The target is a PDZ domain from human Multiple PDZ domain protein. The site takes in its peptide-binding groove, the helix alongside, and a neighbouring sheet face with a basic loop.

Target sequence: TIELQKKPGKGLGLSIVGKRNDTGVFVSDIVKGGIADADGRLMQGDQILMVNGEDVRNATQEAVAALLKCSLGTVTLEVGRIK

The binder is an antibody Fv, starting from: VH: QVQLVQSGAEVKKPGSSVKVSCKASGYNITYYVIHWVRQAPGQGLEWMGEIYHLIDTTDYNQRFKGRVTITADESTSTAYMELSSLRSEDTAVYYCARTESPEDGYHVIWGQGTLVTVSS VL: DIVMTQTPLSLSVTPGQPASISCRSSQSLVQKDGFTYLHWYLQKPGQSPQLLIYEASNRASGVPDRFSGSGSGTDFTLKISRVEAEDVGVYYCMQASEVPDTFGQGTKLEIK

Co-folded model of the target and the binder:
């Protein structure tokens, strides 16, 4: 579990990818100097499993992106890492 | 600057194969979906397929009936599209494209295109 | 396969005037998640395509606000409020709702 604090007017500095007709949304990019980068726990290829208690294992990348964008303050992520 | 750089133009004979490369500059293609799209001279765009190497999945346009193979090499950050049993109608510019979703957007980067000419 | 039909196929516009391009899909592009998987691309002469509009109505990063997209279901429109010389090229709509992705035939925009 990872907790990130969004700053007013700033996103988490995170990009995601999911393949349609398949399960899973994964971290594609972590913007250098952004909130996620400064925290340092997320890595490219991490699967996003939960966002603020909402299960997103079967969500589209568009739905996860919208959920991340609309979240305010503390964003709690649960991630899975295969390697 | 994030770029996709494709291999150079090729001239091929009917019945042969071509393998076009698409190399990422400044990042690893493993974490993104890479699409292949072609455009015959004076014609529109035609999607050929896609690869998401992180989870080792591909999808293909069935009109190519197994003639297309899309692969990726993580160590060189390069995607490949191989088209076999070439015909004159396969003469086209072949593009690779990367897609991803930043937190508040959608981002697509295209390679510069590779002209493949099929002639006897 | 989902067929995408664009009209007109060619458009000649006086600089400063508006332009409108229609795209119709053979089936609805609205998915269960509520998103509409329709995108608009511009291919300027001699260049690779570039994204203009994603998910029917959202402008891609760096795209001027004179470009707007609208529509849902099967009928979509790209509008340019004031055409500039740099807008010359071929405009494509594309659906990403079902494999295979499919494009409209393209609309060539010229300055008159």
């Amino acid at each position: 579990t990872i907790e990130l604090q969004k700053k007013p007017g700033k996103g988490l500095g995170l990009s995601i990818v999911g393949k349609r007709n398949d399960t899973g949304v994964f971290v594609s990019d972590i913007v250098k100097g952004g909130i996620a980068d400064a925290d340092g726990r997320l890595m490219q290829g991490d699967q996003i499993l939960m966002v603020n208690g909402e299960d997103v294992r079967n969500a589209t990348q568009e739905a996860v992106a919208a959920l991340l964008k609309c979240s305010l303050g503390t964003v709690t992520l649960e991630v899975g890492r295969i390697k | 600057q994030v770029q996709l750089v494709q291999s150079g133009a090729e001239v091929k004979k009917p019945g042969s194969s071509v393998k076009v490369s698409c190399k990422a500059s400044g990042y690893n293609i493993t974490y993104y979906v890479i699409h292949w799209v072609r455009q015959a001279p004076g014609q529109g765009l035609e999607w050929m397929g896609e690869i998401y190497h992180l989870i080792d999945t591909t999808d293909y346009n069935q009109r190519f009936k197994g003639r297309v193979t899309i692969t990726a090499d993580e160590s060189t950050s390069t995607a490949y599209m191989e088209l076999s049993s070439l015909r004159s109608e396969d003469t086209a510019v072949y593009y690779c494209a990367r897609t991803e979703s930043p937190e508040d957007g959608y981002h697509v980067i295209w390679g510069q295109g590779t002209l493949v000419t099929v002639s006897s | 396969d989902i067929v995408m039909t664009q009209t007109p196929l060619s458009l000649s516009v006086t600089p400063g005037q508006p332009a409108s391009i229609s795209c119709r899909s053979s089936q609805s592009l609205v998915q269960k998640d509520g998103f509409t998987y329709l995108h608009w691309y511009l291919q300027k002469p001699g260049q690779s395509p570039q994204l203009l509009i994603y998910e029917a109505s959202n402008r891609a990063s760096g795209v001027p606000d004179r470009f707007s997209g609208s529509g849902s279901g099967t009928d979509f429109t790209l509008k340019i409020s004031r055409v500039e010389a740099e807008d010359v090229g071929v405009y494509y709509c594309m659906q990403a709702s079902e494999v295979p992705d499919t494009f409209g035939q393209g609309t060539k925009l010229e300055i008159k």

Numbering is sequential along each chain. Every structure here is predicted, and every binding outcome is computed from those structures rather than measured. Each design is compared with the parent, meaning the best design up to that point.

## Design 1: light-chain F35→R

Light-chain F35 rests against E62 and A63 on the target helix. Applied to this binder, F35→R is predicted to be detrimental to binding, so it is dropped. Arginine reaches the same residues but forms no salt bridge with target E62. This patch probably suits a flat, nonpolar ring better than a flexible, charged chain.

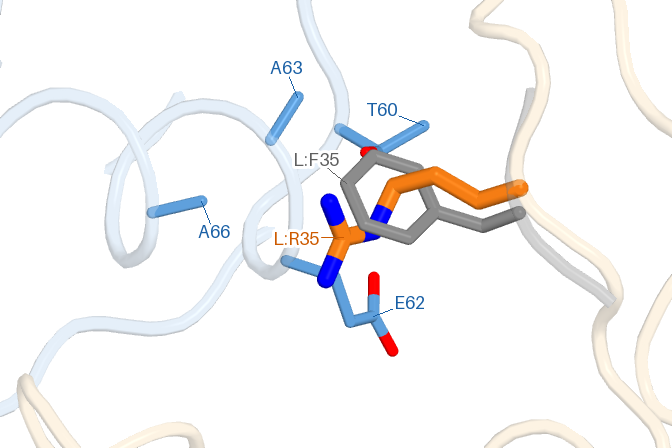
Light-chain F35→R beside target T60, E62, A63 and A66, with the old side chain gray, the new one orange and target residues blue. Each close-up shows one of several predicted models, with close polar atoms joined by dashes; the text counts only contacts that most of the models share.

## Design 2: heavy-chain Y52→F

Heavy-chain Y52, in CDR-H2, lies against target V17, K19 and F26. Introducing Y52→F leaves predicted affinity conserved, and the parent stays. Phenylalanine keeps those contacts, suggesting that the ring does the work and the hydroxyl adds little.

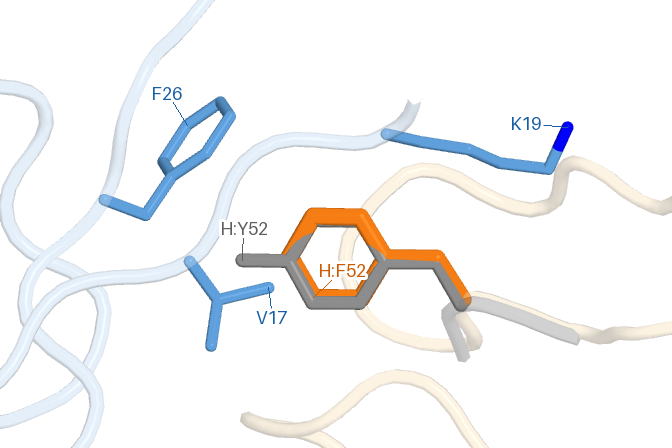
Heavy-chain Y52→F with target V17, K19 and F26.

## Design 3: light-chain Y37→L

Light-chain Y37, in CDR-L1, touches target E62 and hydrogen-bonds to it. According to the prediction, Y37→L makes the binder better at holding the target, and this becomes the parent. Leucine keeps the contact without the hydrogen bond. A smaller side chain may fit more easily beside the helix, though the contacts alone don't explain the gain.

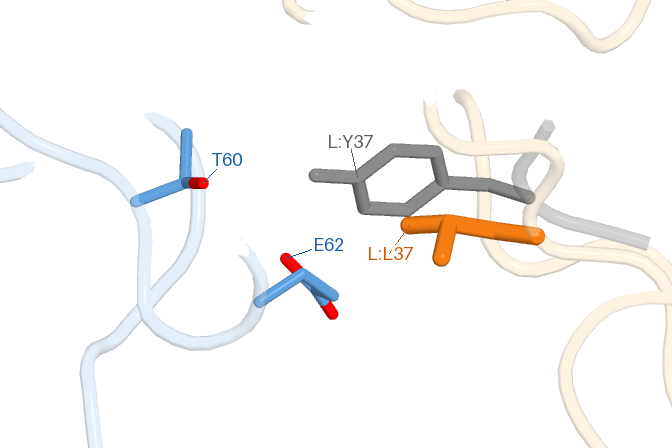
Light-chain Y37→L with target T60 and E62.

## Design 4: CDR-H2 and CDR-L3

This combines heavy-chain Y52→F, H53→L and T57→D with light-chain V99→I. In the parent, heavy-chain Y52 covers target V17, K19 and F26, heavy-chain H53 has no consistent partner, and heavy-chain T57 touches target K19 and D22. Light-chain V99 grazes target R20 and N21.

With these mutations, the binder is expected to bind equally well, so none is kept. Heavy-chain D57 gains a salt bridge to target K19 and light-chain I99 settles against target R20, apparently without net benefit.

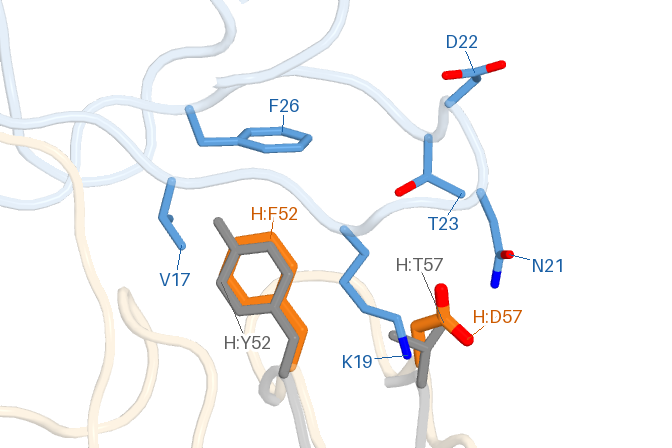
Heavy-chain Y52→F and T57→D with target V17, K19, N21, D22 and F26.

## Design 5: heavy-chain T57→D

Here heavy-chain T57, next to target K19 and D22, changes alone. Scoring T57→D suggests unchanged binding, and the parent stays. Aspartate keeps the target K19 contact and hydrogen-bonds to target N21 but loses D22, perhaps an even trade.

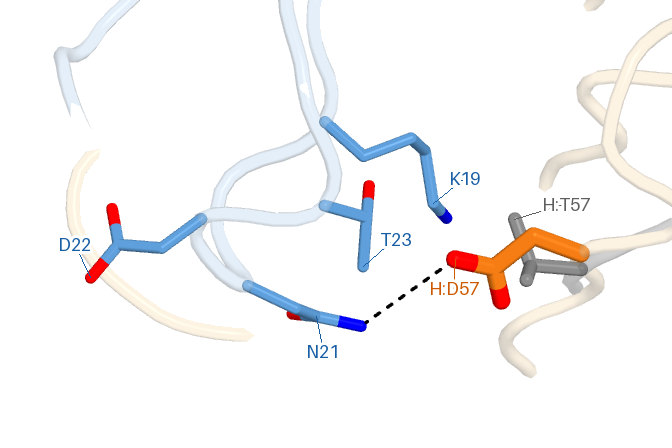
Heavy-chain T57→D with target K19, N21, D22 and T23.

## Design 6: heavy-chain Y31→F and E103→D

Heavy-chain Y31 sits against target Q44 and G45. Heavy-chain E103, in CDR-H3, hydrogen-bonds to the backbone of target L12 and L14, forms a salt bridge with target K6, and touches target G11, L68 and K69.

The pair is predicted to be probably detrimental and is dropped. Heavy-chain F31 keeps the ring's contacts. Heavy-chain D103 adds backbone hydrogen bonds but no longer reaches target K6, L68 or K69. The shorter acid is a plausible cause, although neither mutation is tested alone.

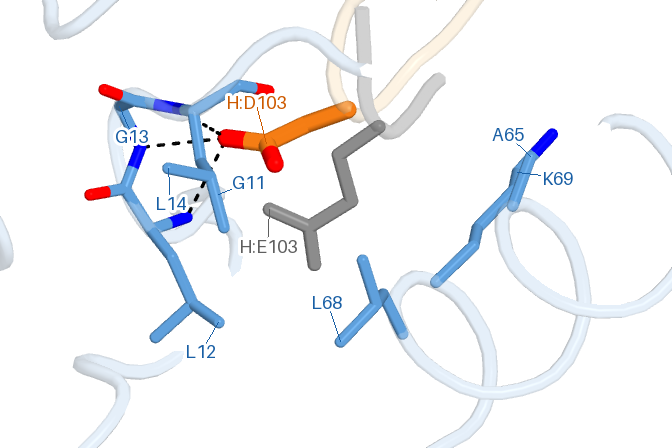
Heavy-chain E103→D with target G11 to L14, L68 and K69.

## Design 7: light-chain Q31→N

Light-chain Q31 makes no lasting contact with the target. Introducing Q31→N improves predicted affinity, giving a new parent. Asparagine hydrogen-bonds to target E62, while neighbouring light-chain K32 picks up target T60 and the backbone of N58. The shorter amide seems to seat CDR-L1 better at the start of the helix.

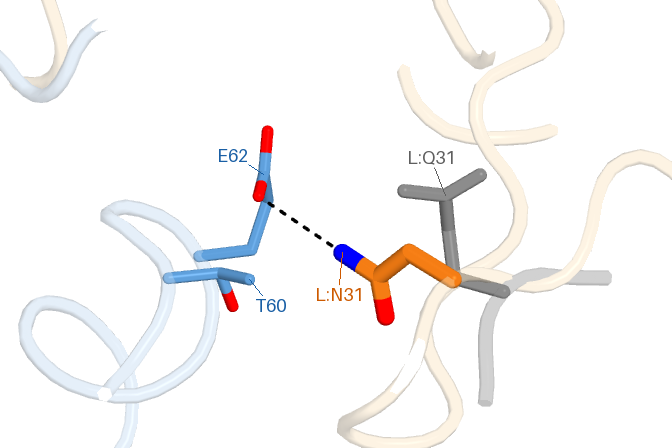
Light-chain Q31→N with target T60 and E62.

## Design 8: light-chain D101→N

Light-chain D101, in CDR-L3, forms a salt bridge with target R20. In the prediction, D101→N makes the binder no better or worse at holding the target, so the parent stays. Asparagine hydrogen-bonds to the same arginine, which suggests that a neutral polar partner is enough.

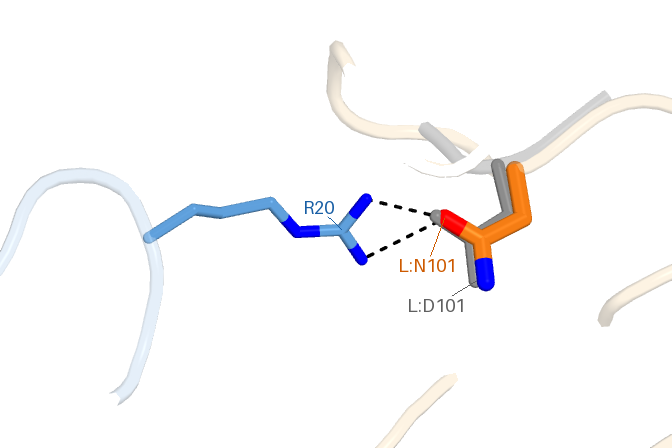
Light-chain D101→N with target R20.

## Design 9: heavy-chain T57→D

In the current parent, heavy-chain T57 touches only target K19. With T57→D, the binder is expected to bind equally well, and the parent is retained. Aspartate adds a salt bridge to target K19 and a hydrogen bond to target N21. Such bonds may only repay the cost of displacing water.

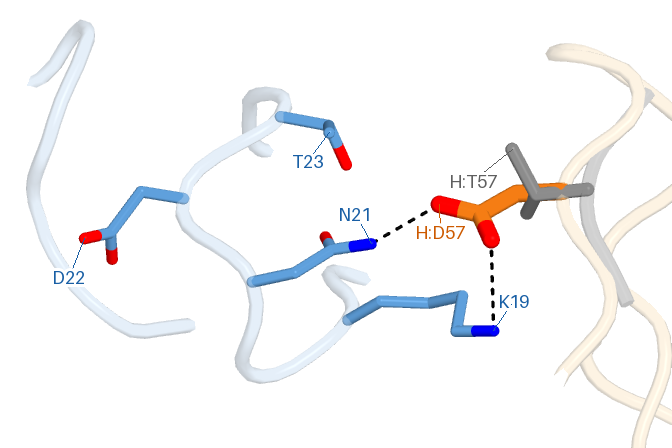
Heavy-chain T57→D with target K19, N21, D22 and T23.

## Design 10: heavy-chain Y52→F

Heavy-chain Y52 still meets target V17, K19 and F26. Scoring Y52→F on this parent suggests unchanged binding, so it is not adopted. The ring holds the same contacts, again implying a dispensable hydroxyl.

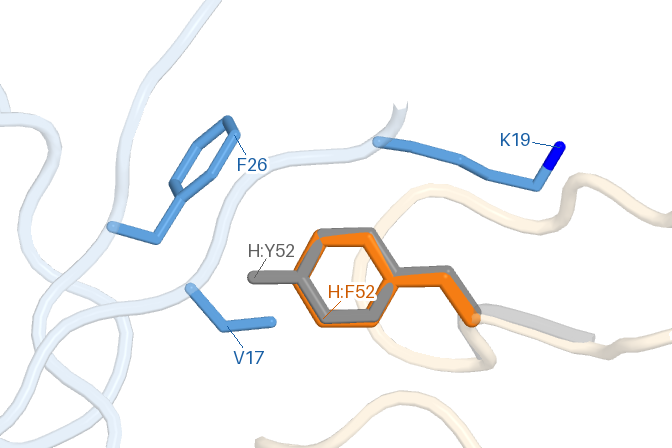
Heavy-chain Y52→F with target V17, K19 and F26.

## Design 11: heavy-chain Y32→S

Heavy-chain Y32 leans on target S28 and hydrogen-bonds to its backbone. Y32→S is predicted to be neutral for binding, and the parent stays. Serine only brushes target V17 and S28, but heavy-chain Y27 now hydrogen-bonds to target S28 and may compensate.

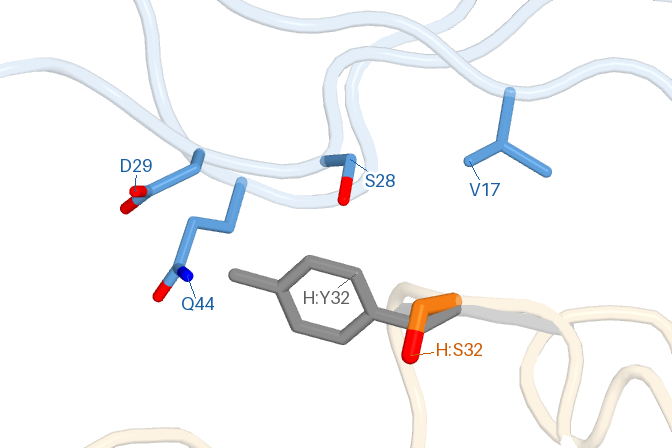
Heavy-chain Y32→S with target V17, S28, D29 and Q44.

## Design 12: heavy-chain E100→H

Heavy-chain E100 hydrogen-bonds to target S28 and sits near the like-charged target D29. Introducing E100→H conserves predicted affinity, leaving the parent in place. Histidine makes only glancing contact with target S15 to V17 and S28. Losing the bond and relieving the repulsion may cancel out.

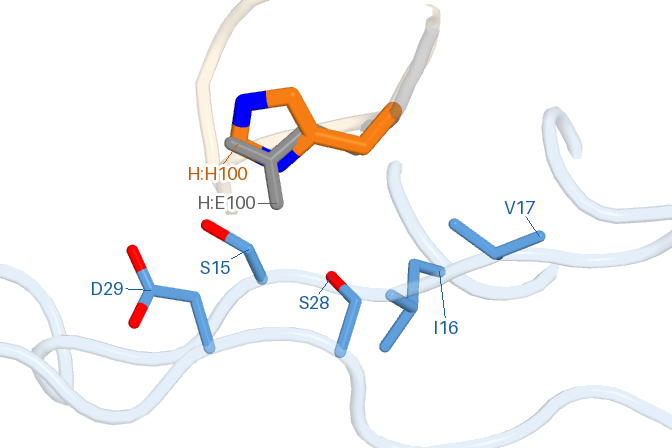
Heavy-chain E100→H with target S15, I16, V17, S28 and D29.

## Design 13: CDR-H1, CDR-H2 and CDR-L1

The mutations are heavy-chain Y31→H, E50→L and I55→L, plus light-chain F35→R. Heavy-chain Y31 covers target S28, Q44 and G45, heavy-chain E50 forms salt bridges with target K19 and R20, and heavy-chain I55 touches target D22 and F26. Light-chain F35 lies on target E62, A63 and A66.

According to the prediction, this set makes the binder far worse at holding the target, and it is dropped. The binder cannot be placed reliably, so there are no new contacts to interpret.

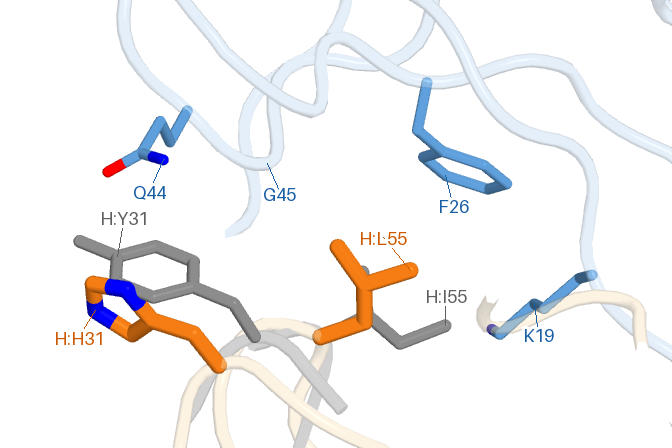
Heavy-chain I55→L and Y31→H with target K19, F26, Q44 and G45, the old binder overlaid on the new pose.

## Design 14: heavy-chain Y31→H

Now heavy-chain Y31, over target S28, Q44 and G45, changes alone. With Y31→H, the binder is expected to bind far worse, so the parent stays. Histidine hydrogen-bonds to target Q44 but leaves S28 and G45, and heavy-chain Y32 shifts from target S28 to D29. A larger, less polar ring probably anchors CDR-H1 here. This mutation could account for much of the loss in design 13.

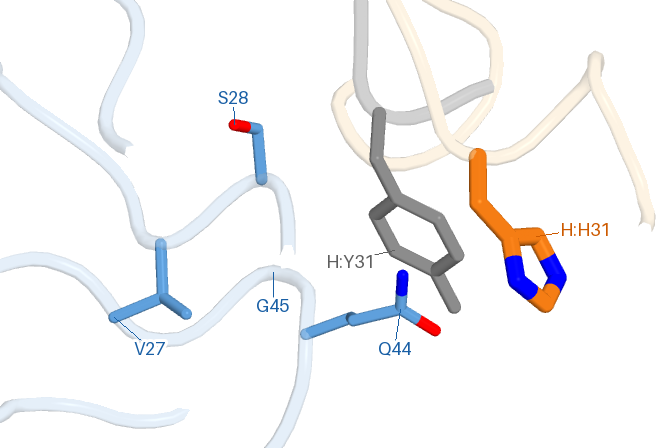
Heavy-chain Y31→H with target V27, S28, Q44 and G45.

## Design 15: the heavy-chain CDRs and CDR-L1

This combines heavy-chain Y31→T, Y52→M and E103→H with light-chain K32→T. The tyrosines cover the target patches around G45 and F26, the glutamate spans the groove from target L12 to K69, and the lysine meets target N58 and T60.

Scoring suggests far poorer binding, and the set is dropped. Heavy-chain T31 loses target G45, heavy-chain M52 keeps only target V17, and heavy-chain H103 loses the bonds to target K6 and L14. Light-chain T32 hardly reaches target T60. With so much changing, no single mutation can be blamed.

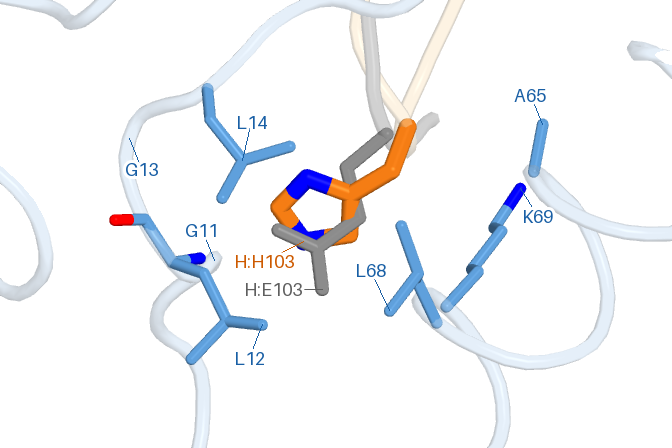
Heavy-chain E103→H with target G11 to L14, L68 and K69.

## Design 16: CDR-H1, CDR-H2 and CDR-L3

Heavy-chain V33→I and T57→D come with light-chain S97→L and D101→N. Heavy-chain V33 skims target V17, and heavy-chain T57 touches target K19. Target R20 is grazed by light-chain S97 and salt-bridged by light-chain D101.

The set is predicted to be slightly beneficial and becomes the parent. Heavy-chain I33 fits against target V17 and K19, and heavy-chain D57 bonds to target K19 and N21. Light-chain N101 hydrogen-bonds to target R20, while light-chain L97 stays peripheral. Since T57→D and D101→N each score as neutral alone, the larger isoleucine is a plausible contributor, but it is not isolated.

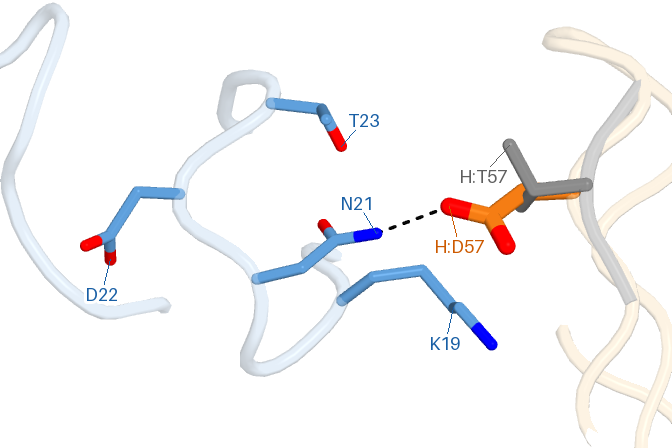
Heavy-chain T57→D with target K19, N21, D22 and T23.

## Design 17: CDR-H2 and CDR-L3

Heavy-chain Y52→F joins light-chain A96→S, V99→A and N101→D. The tyrosine lies on target V17, K19 and F26, and the light-chain residues all engage target R20.

Predicted affinity is conserved, so the parent stays. The ring contacts persist, as does the backbone hydrogen bond from light-chain position 96. Light-chain D101 regains its salt bridge, but light-chain A99 mostly loses target R20 and heavy-chain D59 loses its bridge to target K19. These changes may offset each other.

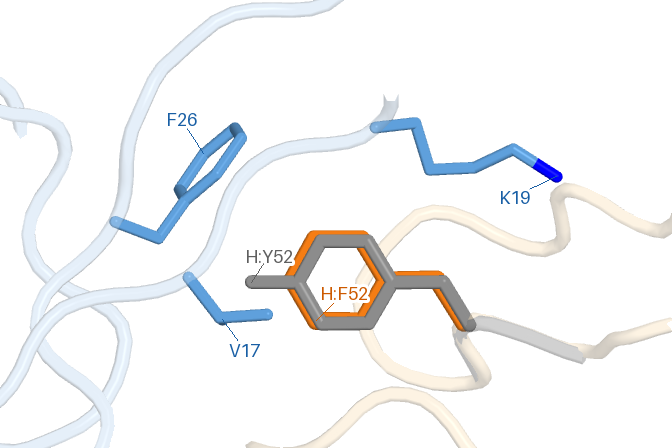
Heavy-chain Y52→F with target V17, K19 and F26.

## Design 18: heavy-chain S101→M and light-chain K32→H

Heavy-chain S101 pairs backbone to backbone with target I16 and touches target Q61. Light-chain K32 forms a salt bridge with target D22 and contacts target N58 and T60.

According to the prediction, the pair makes the binder better at holding the target, and both are kept. Methionine preserves the backbone bond and extends to target E62 and A65, while histidine retains only target T60. Fuller packing against the helix is the likely reason, though the mutations are not separated.

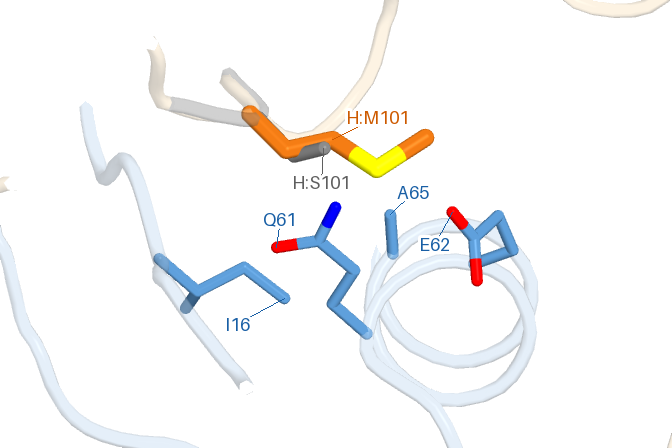
Heavy-chain S101→M with target I16, Q61, E62 and A65.

## What the predictions favor

Design 18 is the best overall, with predicted binding far better than the start. It carries heavy-chain V33→I, T57→D and S101→M, and light-chain Q31→N, K32→H, Y37→L, S97→L and D101→N.

Final sequence: VH: QVQLVQSGAEVKKPGSSVKVSCKASGYNITYYIIHWVRQAPGQGLEWMGEIYHLIDDTDYNQRFKGRVTITADESTSTAYMELSSLRSEDTAVYYCARTEMPEDGYHVIWGQGTLVTVSS VL: DIVMTQTPLSLSVTPGQPASISCRSSQSLVNHDGFTLLHWYLQKPGQSPQLLIYEASNRASGVPDRFSGSGSGTDFTLKISRVEAEDVGVYYCMQALEVPNTFGQGTKLEIK

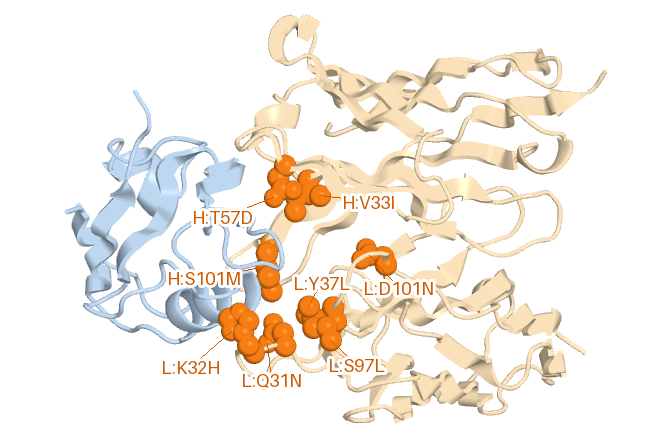
The final complex, with the target pale blue, the binder pale orange and side chains that differ from the start as orange spheres.

In the groove, the predictions favor a CDR-H3 that pairs with the backbone of target L14 and I16. Glutamate appears to suit heavy-chain 103, where it can reach target K6, and a longer nonpolar side chain probably suits heavy-chain 101.

On the sheet face, they favor tyrosine at heavy-chain 31, either tyrosine or phenylalanine at heavy-chain 52, and possibly isoleucine at heavy-chain 33. Along the helix, they favor a short amide at light-chain 31, an aromatic ring at light-chain 35 and leucine at light-chain 37. Target K19 and R20 are met by acidic and polar residues, including heavy-chain E50 and D59, but an extra salt bridge there brings no clear predicted gain by itself.

The predictions argue against histidine at heavy-chain 31, arginine at light-chain 35 and, less certainly, shortening or neutralizing heavy-chain E103. Overall, side-chain fit seems to matter more to this target than added charge pairs.